Biochemist: The target is a TrkA C-terminal domain-containing protein from Acidaminococcus, possibly just one domain of it, and the binder is an antibody Fv.

Target sequence: MESNVETLYRLMNGRVEALEFLLDKKSPLIGPKLAEMKIKKNVLIAGIVREGKLIIPGGQDAFQVGDTVIVVTTHRGFHDMENILE

Starting Fv: VH: QVQLQQSGAELVKPGASVKLSCKASGYTFTDYYMHWVKQRPGQGLEWIGEIYPDDGYTNYNQIFEGKATLTVDKSSTTAYLQLSSLTSEDSAVYYCARESEEGIIMAYWGQGTSVTVSS VL: DIVMTQSPSSLTVTAGEKVTMTCKSSQSLYEKFDQLNYLTWYQQIPGQPPKLLIYWGSTRASGVPDRFTGSGSGTDFTLTISSVQAEDLAVYYCQNIYSQPFTFGVGTKLELK

Folding the sequences together gives this model.
Amino acid sequence: MESNVETLYRLMNGRVEALEFLLDKKSPLIGPKLAEMKIKKNVLIAGIVREGKLIIPGGQDAFQVGDTVIVVTTHRGFHDMENILE
Amino acid sequence: QVQLQQSGAELVKPGASVKLSCKASGYTFTDYYMHWVKQRPGQGLEWIGEIYPDDGYTNYNQIFEGKATLTVDKSSTTAYLQLSSLTSEDSAVYYCARESEEGIIMAYWGQGTSVTVSS
Amino acid sequence: DIVMTQSPSSLTVTAGEKVTMTCKSSQSLYEKFDQLNYLTWYQQIPGQPPKLLIYWGSTRASGVPDRFTGSGSGTDFTLTISSVQAEDLAVYYCQNIYSQPFTFGVGTKLELK
């Protein structure tokens, strides 16, 4: 069963991953500003796709239901977007 | 030149714990995952897990969860494998291996550490 | 977990002969995004650590002689030694590096008469 990973891209021959996560209505990630979140080291929230528009997020942005979130990381084994949290 | 120097052989009693070391040199320790691999006598290789020394992030083969703990000491450029609650099934040679610059490939291997669990 | 099945379990040959051994994975190791097969081969001489031999299914590691050839894709991989030498006496392992756990085959033992 797929958690909320839509797509996994292997970069640098597997040393880096880029992931697309679809956020559903039940995520505790929805609401808080990105600056307020405790995200694991070596994880970058690189983009949000919302209603077809790409957003380059900053600390004042927050996730919404229906967002596709683009994450780039040297970590492996993420299967749920909540895995990005400390 | 990349070198991985592993600690010496261990003779230990059942139920004890042991901590094996892998001293790295010749490269920037924090830039590459370190893997650990088990080889029992007359048997093949088992992947134990990996650690990213920059932040200590780990992934384990589920069969070693609760048995193996991976840590690093960045100041001494040393990776550690701790094995707990030892049984005869833990008697093996344990290898550390560093990933390649060219990808997720275990390219550089230590010489191995033999662990013997005897009652 | 991806199961890696190697065959045969052992081979006994005369120096100079061509040998072929296989590695089959229970799932495809091919990543379409980068067009690589996430499969490695290792040589392990008795008493030594494994040595990287082939990666991405067919790329020779530095210093590996031309007589070693990796081929195949997806689930079916082959290691060929075109003319076996005495120093090739070893166990050969394949490994899945496509997804964790990064499982190994049980190995193929190469012996010389």
């Amino acid at each position: 069963m797929e958690s909320n990973v839509e797509t996994l891209y292997r970069l640098m021959n597997g040393r880096v991953e880029a992931l697309e996560f679809l956020l559903d209505k039940k995520s505790p990630l929805i609401g808080p500003k990105l600056a307020e979140m405790k995200i694991k080291k070596n994880v970058l929230i690189a983009g949000i796709v919302r209603e077809g528009k790409l957003i380059i997020p900053g600390g004042q942005d927050a996730f919404q239901v229906g967002d596709t979130v683009i994450v780039v990381t040297t970590h492996r084994g993420f299967h749920d977007m909540e895995n990005i949290l400390e | 030149q990349v070198q991985l120097q592993q600690s010496g052989a261990e003779l230990v009693k059942p139920g004890a714990s042991v901590k094996l070391s892998c001293k790295a040199s010749g490269y920037t320790f924090t830039d590459y995952y370190m893997h650990w691999v088990k080889q029992r006598p007359g048997q093949g290789l088992e992947w134990i897990g990996e650690i990213y020394p920059d932040d200590g992030y780990t992934n384990y083969n589920q069969i070693f969860e609760g048995k193996a703990t991976l840590t690093v000491d960045k100041s001494s450029t040393t990776a550690y494998l701790q094995l707990s609650s030892l049984t005869s099934e833990d008697s093996a040679v344990y290898y550390c291996a560093r990933e390649s610059e060219e990808g997720i490939i275990m390219a550089y291997w230590g010489q191995g550490t033999s662990v013997t669990v005897s009652s | 977990d991806i199961v890696m099945t190697q065959s045969p379990s052992s081979l006994t040959v005369t120096a100079g002969e061509k040998v072929t051994m296989t590695c089959k994975s229970s799932q495809s190791l091919y990543e379409k995004f980068d067009q690589l097969n996430y499969l490695t081969w290792y040589q392990q001489i008795p008493g030594q650590p494994p040595k990287l031999l082939i990666y991405w299914g067919s790329t020779r590691a530095s210093g590996v002689p031309d007589r070693f050839t990796g081929s195949g894709s997806g689930t079916d991989f082959t290691l060929t030694i075109s003319s076996v030498q005495a120093e090739d006496l070893a166990v050969y392992y394949c490994q899945n590096i496509y997804s964790q756990p990064f499982t190994f085959g049980v190995g193929t033992k190469l012996e010389l008469k």

Where is the site?

Structural biologist: Numbering each chain sequentially, it covers the target's Thr7 to Arg15, Lys40 to Asn42 and Thr74 to Phe78, a mix of strand and loop. All structures and binding outcomes here come from a prediction model, not from measurement.

Biochemist: What happens with heavy Tyr32 to Ala and heavy Glu99 to Gln?

Structural biologist: Predicted binding is much weaker, and the model cannot place the mutant reliably. Tyr32 rests against target Arg15, and Glu99 forms a salt bridge with target Arg76. Losing the ring, the charge or both could be responsible.

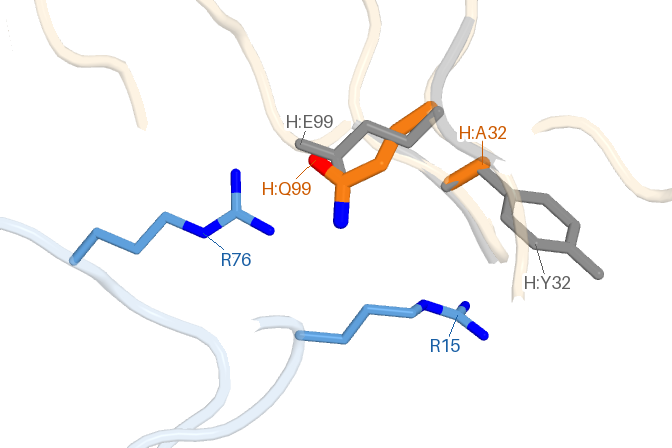
Heavy Glu99 to Gln and Tyr32 to Ala overlaid on the starting pose by target Arg15 and Arg76, with old side chains gray, new ones orange and target residues blue. Here and below, any dashes link polar atoms that lie close in one sampled model; the description keeps to bonds found in a majority of the models.

Biochemist: And heavy Asp55 to Asn with light Trp56 to Tyr?

Structural biologist: This is a far poorer predicted binder, with no dependable pose. Asp55 lies against target Lys41 and hydrogen-bonds to Asn42 and His75, while Trp56 covers target Asn13. Both changes look conservative, but one removes a charge beside a lysine and the other shrinks a ring.

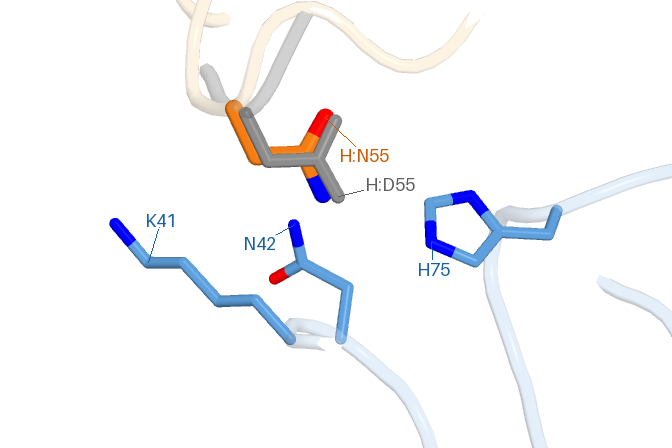
Heavy Asp55 to Asn overlaid on the starting pose by target Lys41, Asn42 and His75.

Biochemist: How about heavy Tyr52 to Asp, light Glu31 to Asp and light Tyr98 to Leu?

Structural biologist: The modelled interface improves, making this the current lead. Light Asp31 keeps the salt bridge to target Arg10, and Leu98 preserves the packing and backbone hydrogen bond there, so an aromatic ring seems unnecessary. Heavy Asp52 only grazes target Thr74, where tyrosine packs. Elsewhere, heavy Tyr33 gains a hydrogen bond to target His75, and light Phe33 reaches target Thr7. No single change can take the credit.

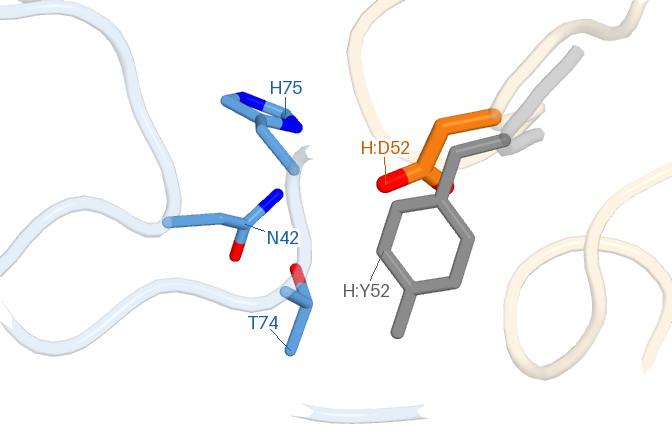
Heavy Tyr52 to Asp beside target Asn42, Thr74 and His75.

Biochemist: On that lead, what do light Asp34 to Arg and light Gln100 to Glu do?

Structural biologist: They are predicted to be very damaging, leaving the docking uncertain. Asp34 only brushes target Arg10 and Asn13, and Gln100 hardly reaches target Arg76, so lost contacts explain little. An arginine near Arg10 may be repelled.

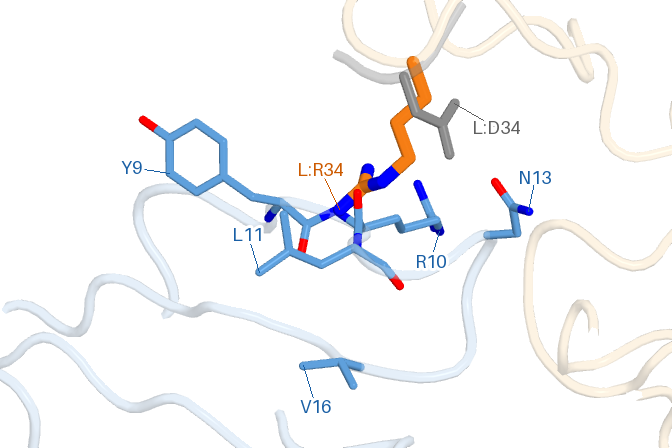
Light Asp34 to Arg overlaid on the lead's pose near target Arg10 and Asn13.

Biochemist: What about heavy Ser100 to Ala, light Asp31 to Glu and light Asp34 to Glu?

Structural biologist: The mutant is less likely to bind, by the model. Glu34 gains packing and hydrogen bonds along target Arg10 to Asn13, but Glu31 lacks the Arg10 salt bridge, and light Leu36 leaves target Asn13. Heavy position 100 stays peripheral. Glu31 does make that bridge in the starting design, so perhaps the two longer acids crowd each other.

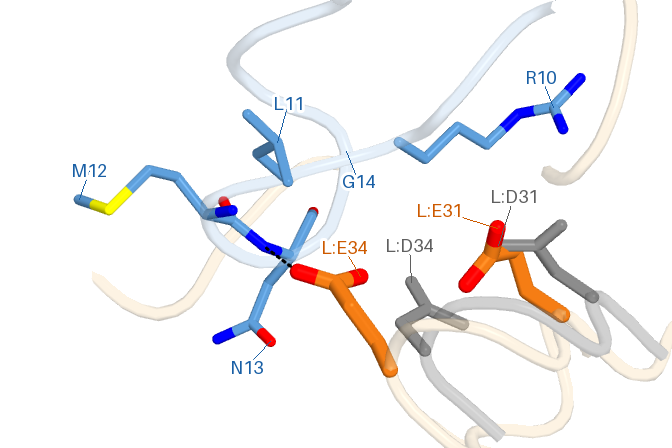
Light Asp34 to Glu and Asp31 to Glu along target Arg10 to Gly14.

Biochemist: Take heavy Tyr57 to Asp, heavy Gly103 to Trp and light Trp56 to Gln.

Structural biologist: The modelled interface deteriorates sharply, and no trustworthy arrangement emerges. Tyr57 nestles against target Lys40, His75, Arg76 and Phe78, a surface aspartate is probably too small to cover. Tryptophan may not fit where Gly103 skirts target Asn13, and glutamine removes the light-chain ring over that same residue.

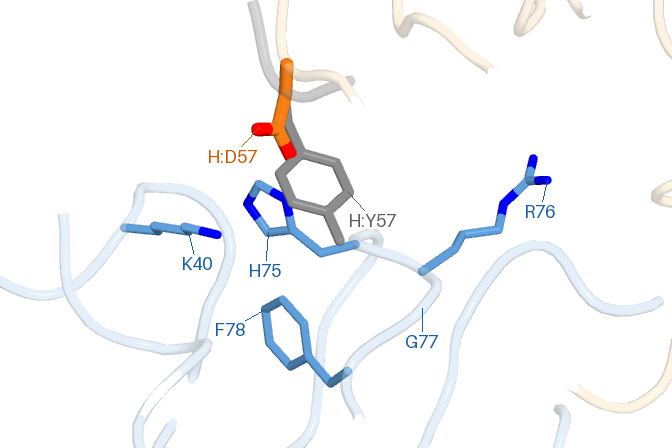
Heavy Tyr57 to Asp near target Lys40, His75, Arg76 and Phe78.

Biochemist: And heavy Asp54 to Lys, heavy Asn59 to Ser and light Phe33 to Met?

Structural biologist: Predicted binding is far weaker. Lys54 loses the hydrogen bond to target Asn42 and brings positive charge near target Lys41, plausibly a poor match. Ser59 still bonds to the target's Arg76 backbone, while Met33 keeps target Tyr9 but loses Thr7. Heavy Glu101 also loses its backbone hydrogen bond to target Arg15.

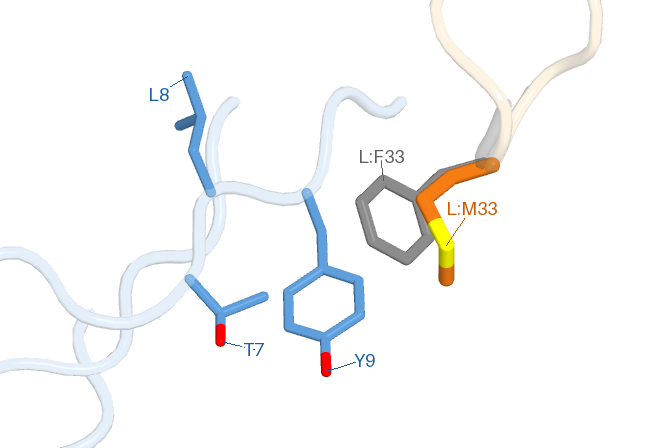
Light Phe33 to Met beside target Thr7, Leu8 and Tyr9.

Biochemist: What of heavy Asp55 to Ser, heavy Tyr57 to Trp and light Trp56 to Asn?

Structural biologist: The mutant is much less likely to bind, by the model, which finds no convincing placement. Serine drops the charge beside target Lys41, and asparagine the ring over target Asn13. Trp57 stays aromatic but lacks the hydroxyl that probably bonds to the target's Arg76 backbone.

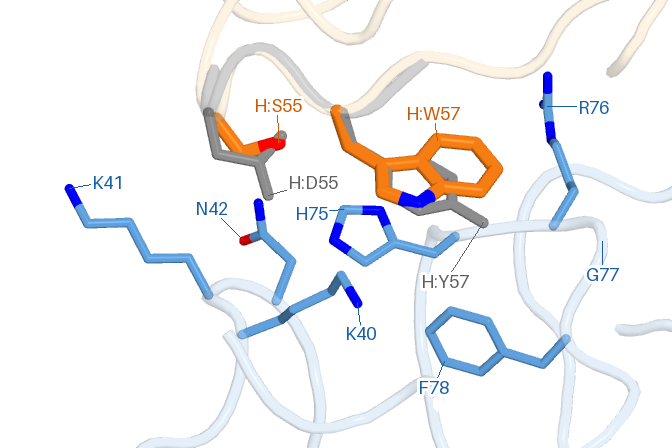
Heavy Tyr57 to Trp and Asp55 to Ser overlaid on the lead's pose by target Lys41, His75 and Arg76.

Biochemist: Suppose heavy Tyr33 goes to Ser, Glu99 to Asp and Glu102 to Thr.

Structural biologist: That is predicted to be severely damaging, and the pose is unresolved. Tyr33 hydrogen-bonds to target Thr74 and His75 and leans on Arg76, a span serine is unlikely to match. Asp99 may fall short of Arg76. Glu102 binds target Asn13 through backbone, so its side chain's role is unclear.

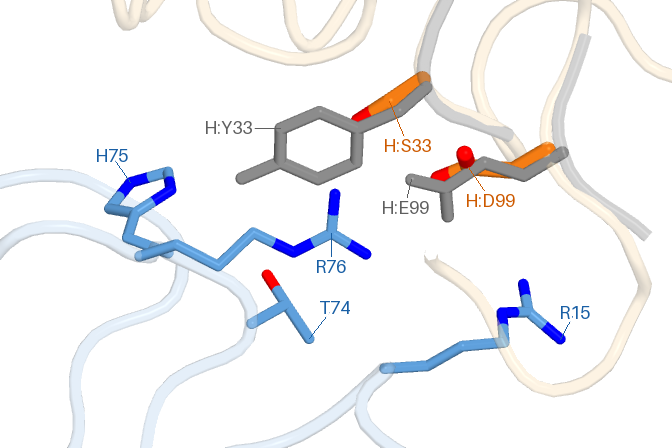
Heavy Tyr33 to Ser and Glu99 to Asp overlaid on the lead's pose by target Thr74, His75 and Arg76.

Biochemist: And heavy Tyr33 to Glu, Tyr57 to Ser and Glu102 to Asp?

Structural biologist: It is a much poorer predicted binder, without a credible docking. Both tyrosines flanking target Arg76 disappear, and an extra acid apparently cannot make up for them, though shortening Glu102 may also contribute.

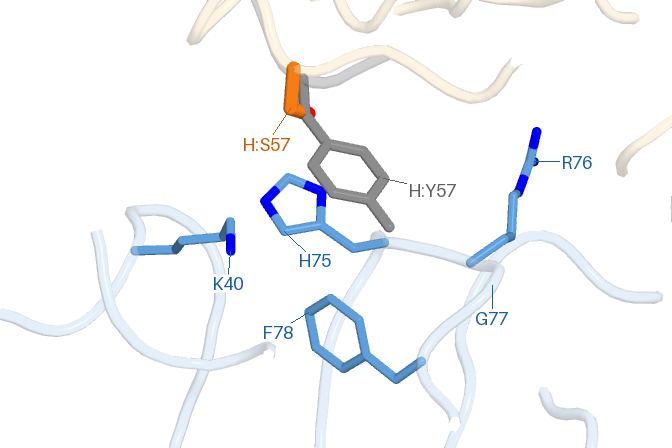
Heavy Tyr57 to Ser overlaid on the lead's pose by target Lys40, His75, Arg76 and Phe78.

Biochemist: How do heavy Asp54 to Pro and Ile104 to Val fare?

Structural biologist: The modelled interface deteriorates badly, with no reliable geometry. Proline cannot replace the side-chain hydrogen bond to target Asn42 and may distort the loop. Ile104 pairs backbones with target Asn13 and fits against Gly14 and Arg76, where valine might leave a gap.

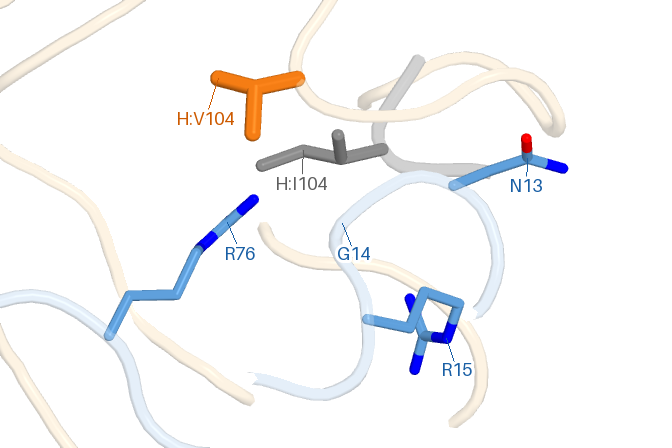
Heavy Ile104 to Val near target Asn13, Gly14 and Arg76.

Biochemist: What about heavy Tyr32 to Phe and Asp52 to Tyr?

Structural biologist: Predicted binding is stronger, and this becomes the current lead. Phe32 still rests on target Arg15, suggesting the hydroxyl is dispensable, and the restored Tyr52 again covers target Thr74. Either may help, and the earlier gain may have owed little to Asp52.

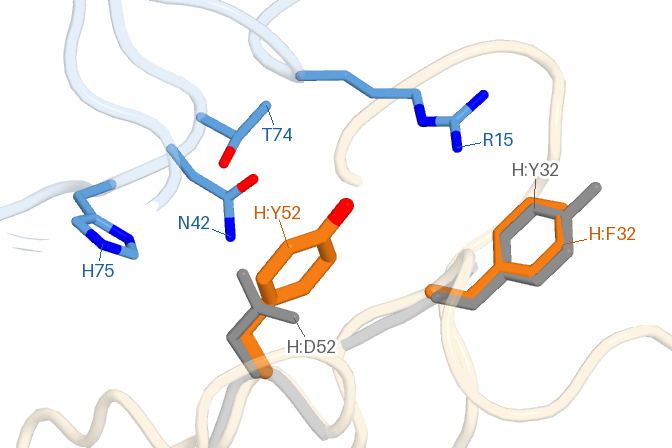
Heavy Asp52 to Tyr and Tyr32 to Phe near target Arg15, Thr74 and His75.

Biochemist: From there, heavy Phe32 to Tyr, Glu50 to Val and Ser100 to Asp?

Structural biologist: These are predicted to be highly damaging, and the Fv cannot be placed with confidence. Tyr32 is present in earlier leads, and Ser100 scarcely meets target Arg15. The likeliest cause is losing Glu50's salt bridge to target Arg76, although that change is not isolated.

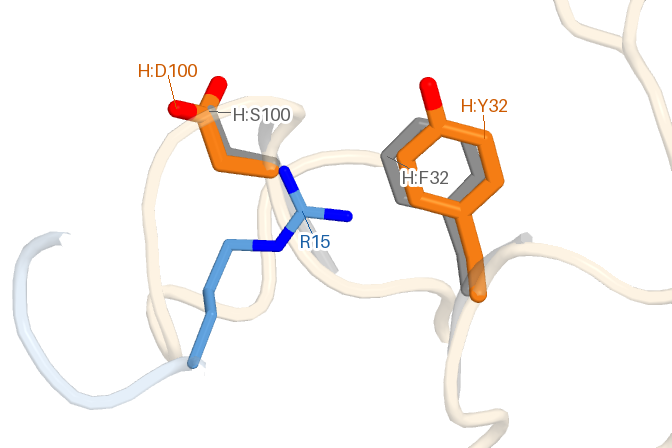
Heavy Phe32 to Tyr and Ser100 to Asp overlaid on the lead's pose by target Arg15.

Biochemist: And heavy Tyr33 to Phe, heavy Ile104 to Thr and light Trp56 to His?

Structural biologist: Binding is far less likely, by the model, and the orientation is uncertain. Phenylalanine lacks the hydroxyl for bonding to the target's Thr74 backbone. Threonine puts a smaller, polar group by target Gly14 and Arg76, and histidine offers target Asn13 less surface.

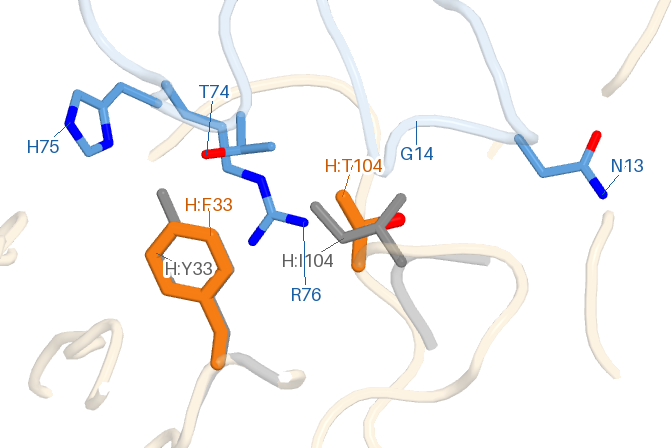
Heavy Tyr33 to Phe and Ile104 to Thr overlaid on the lead's pose by target Gly14, Thr74 and Arg76.

Biochemist: What happens with heavy Tyr52 to Glu, Tyr57 to Asp and Ile104 to Pro?

Structural biologist: Predicted binding is much weaker, with no well-defined complex. The rings against target Thr74 and Phe78 are gone, and proline lacks the backbone NH that may bond to target Asn13. An earlier lead carries an acid at 52, so I suspect the other two changes more.

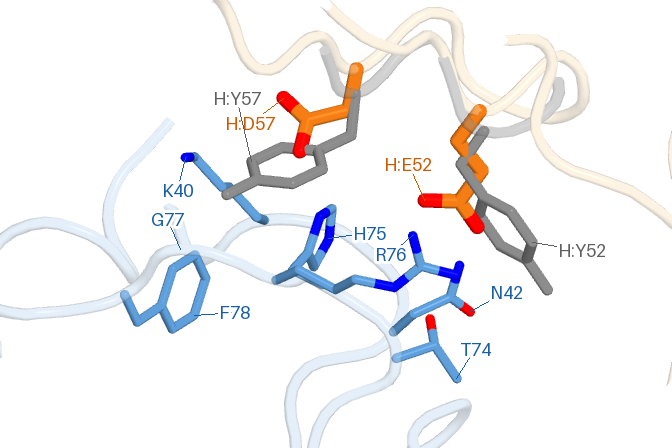
Heavy Tyr57 to Asp and Tyr52 to Glu near target Thr74, His75, Arg76 and Phe78.

Biochemist: Which design comes out best?

Structural biologist: The one differing from the start by heavy Tyr32 to Phe, light Glu31 to Asp and light Tyr98 to Leu. It is a far better predicted binder, though confidence in its interface is only moderate.

Final Fv: VH: QVQLQQSGAELVKPGASVKLSCKASGYTFTDFYMHWVKQRPGQGLEWIGEIYPDDGYTNYNQIFEGKATLTVDKSSTTAYLQLSSLTSEDSAVYYCARESEEGIIMAYWGQGTSVTVSS VL: DIVMTQSPSSLTVTAGEKVTMTCKSSQSLYDKFDQLNYLTWYQQIPGQPPKLLIYWGSTRASGVPDRFTGSGSGTDFTLTISSVQAEDLAVYYCQNILSQPFTFGVGTKLELK

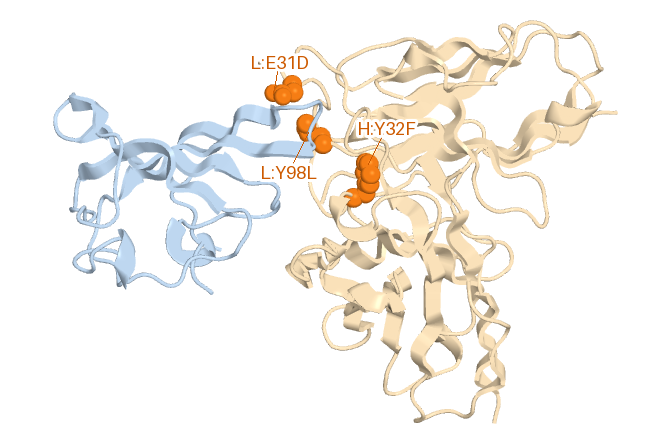
The final complex, with the target pale blue, the binder pale orange and side chains that differ from the start as orange spheres.

Biochemist: So what does this target want?

Structural biologist: The predictions favor acids facing its basic residues: heavy Glu50 and Glu99 at target Arg76, heavy Asp54 and Asp55 around target Lys41 and Asn42, and light Asp31 at target Arg10. They favor heavy Tyr33, Tyr52 and Tyr57 along target Thr74 to Phe78, heavy Phe32 on target Arg15, and light Trp56 on target Asn13. Aliphatic side chains suit heavy 104 and light 98, whose backbones also bond to the target.

They disfavor added positive charge, prolines in the contact loops, and shrinking or neutralizing the residues around target Arg76. Since every mutant combines changes, each preference for a single position remains an inference.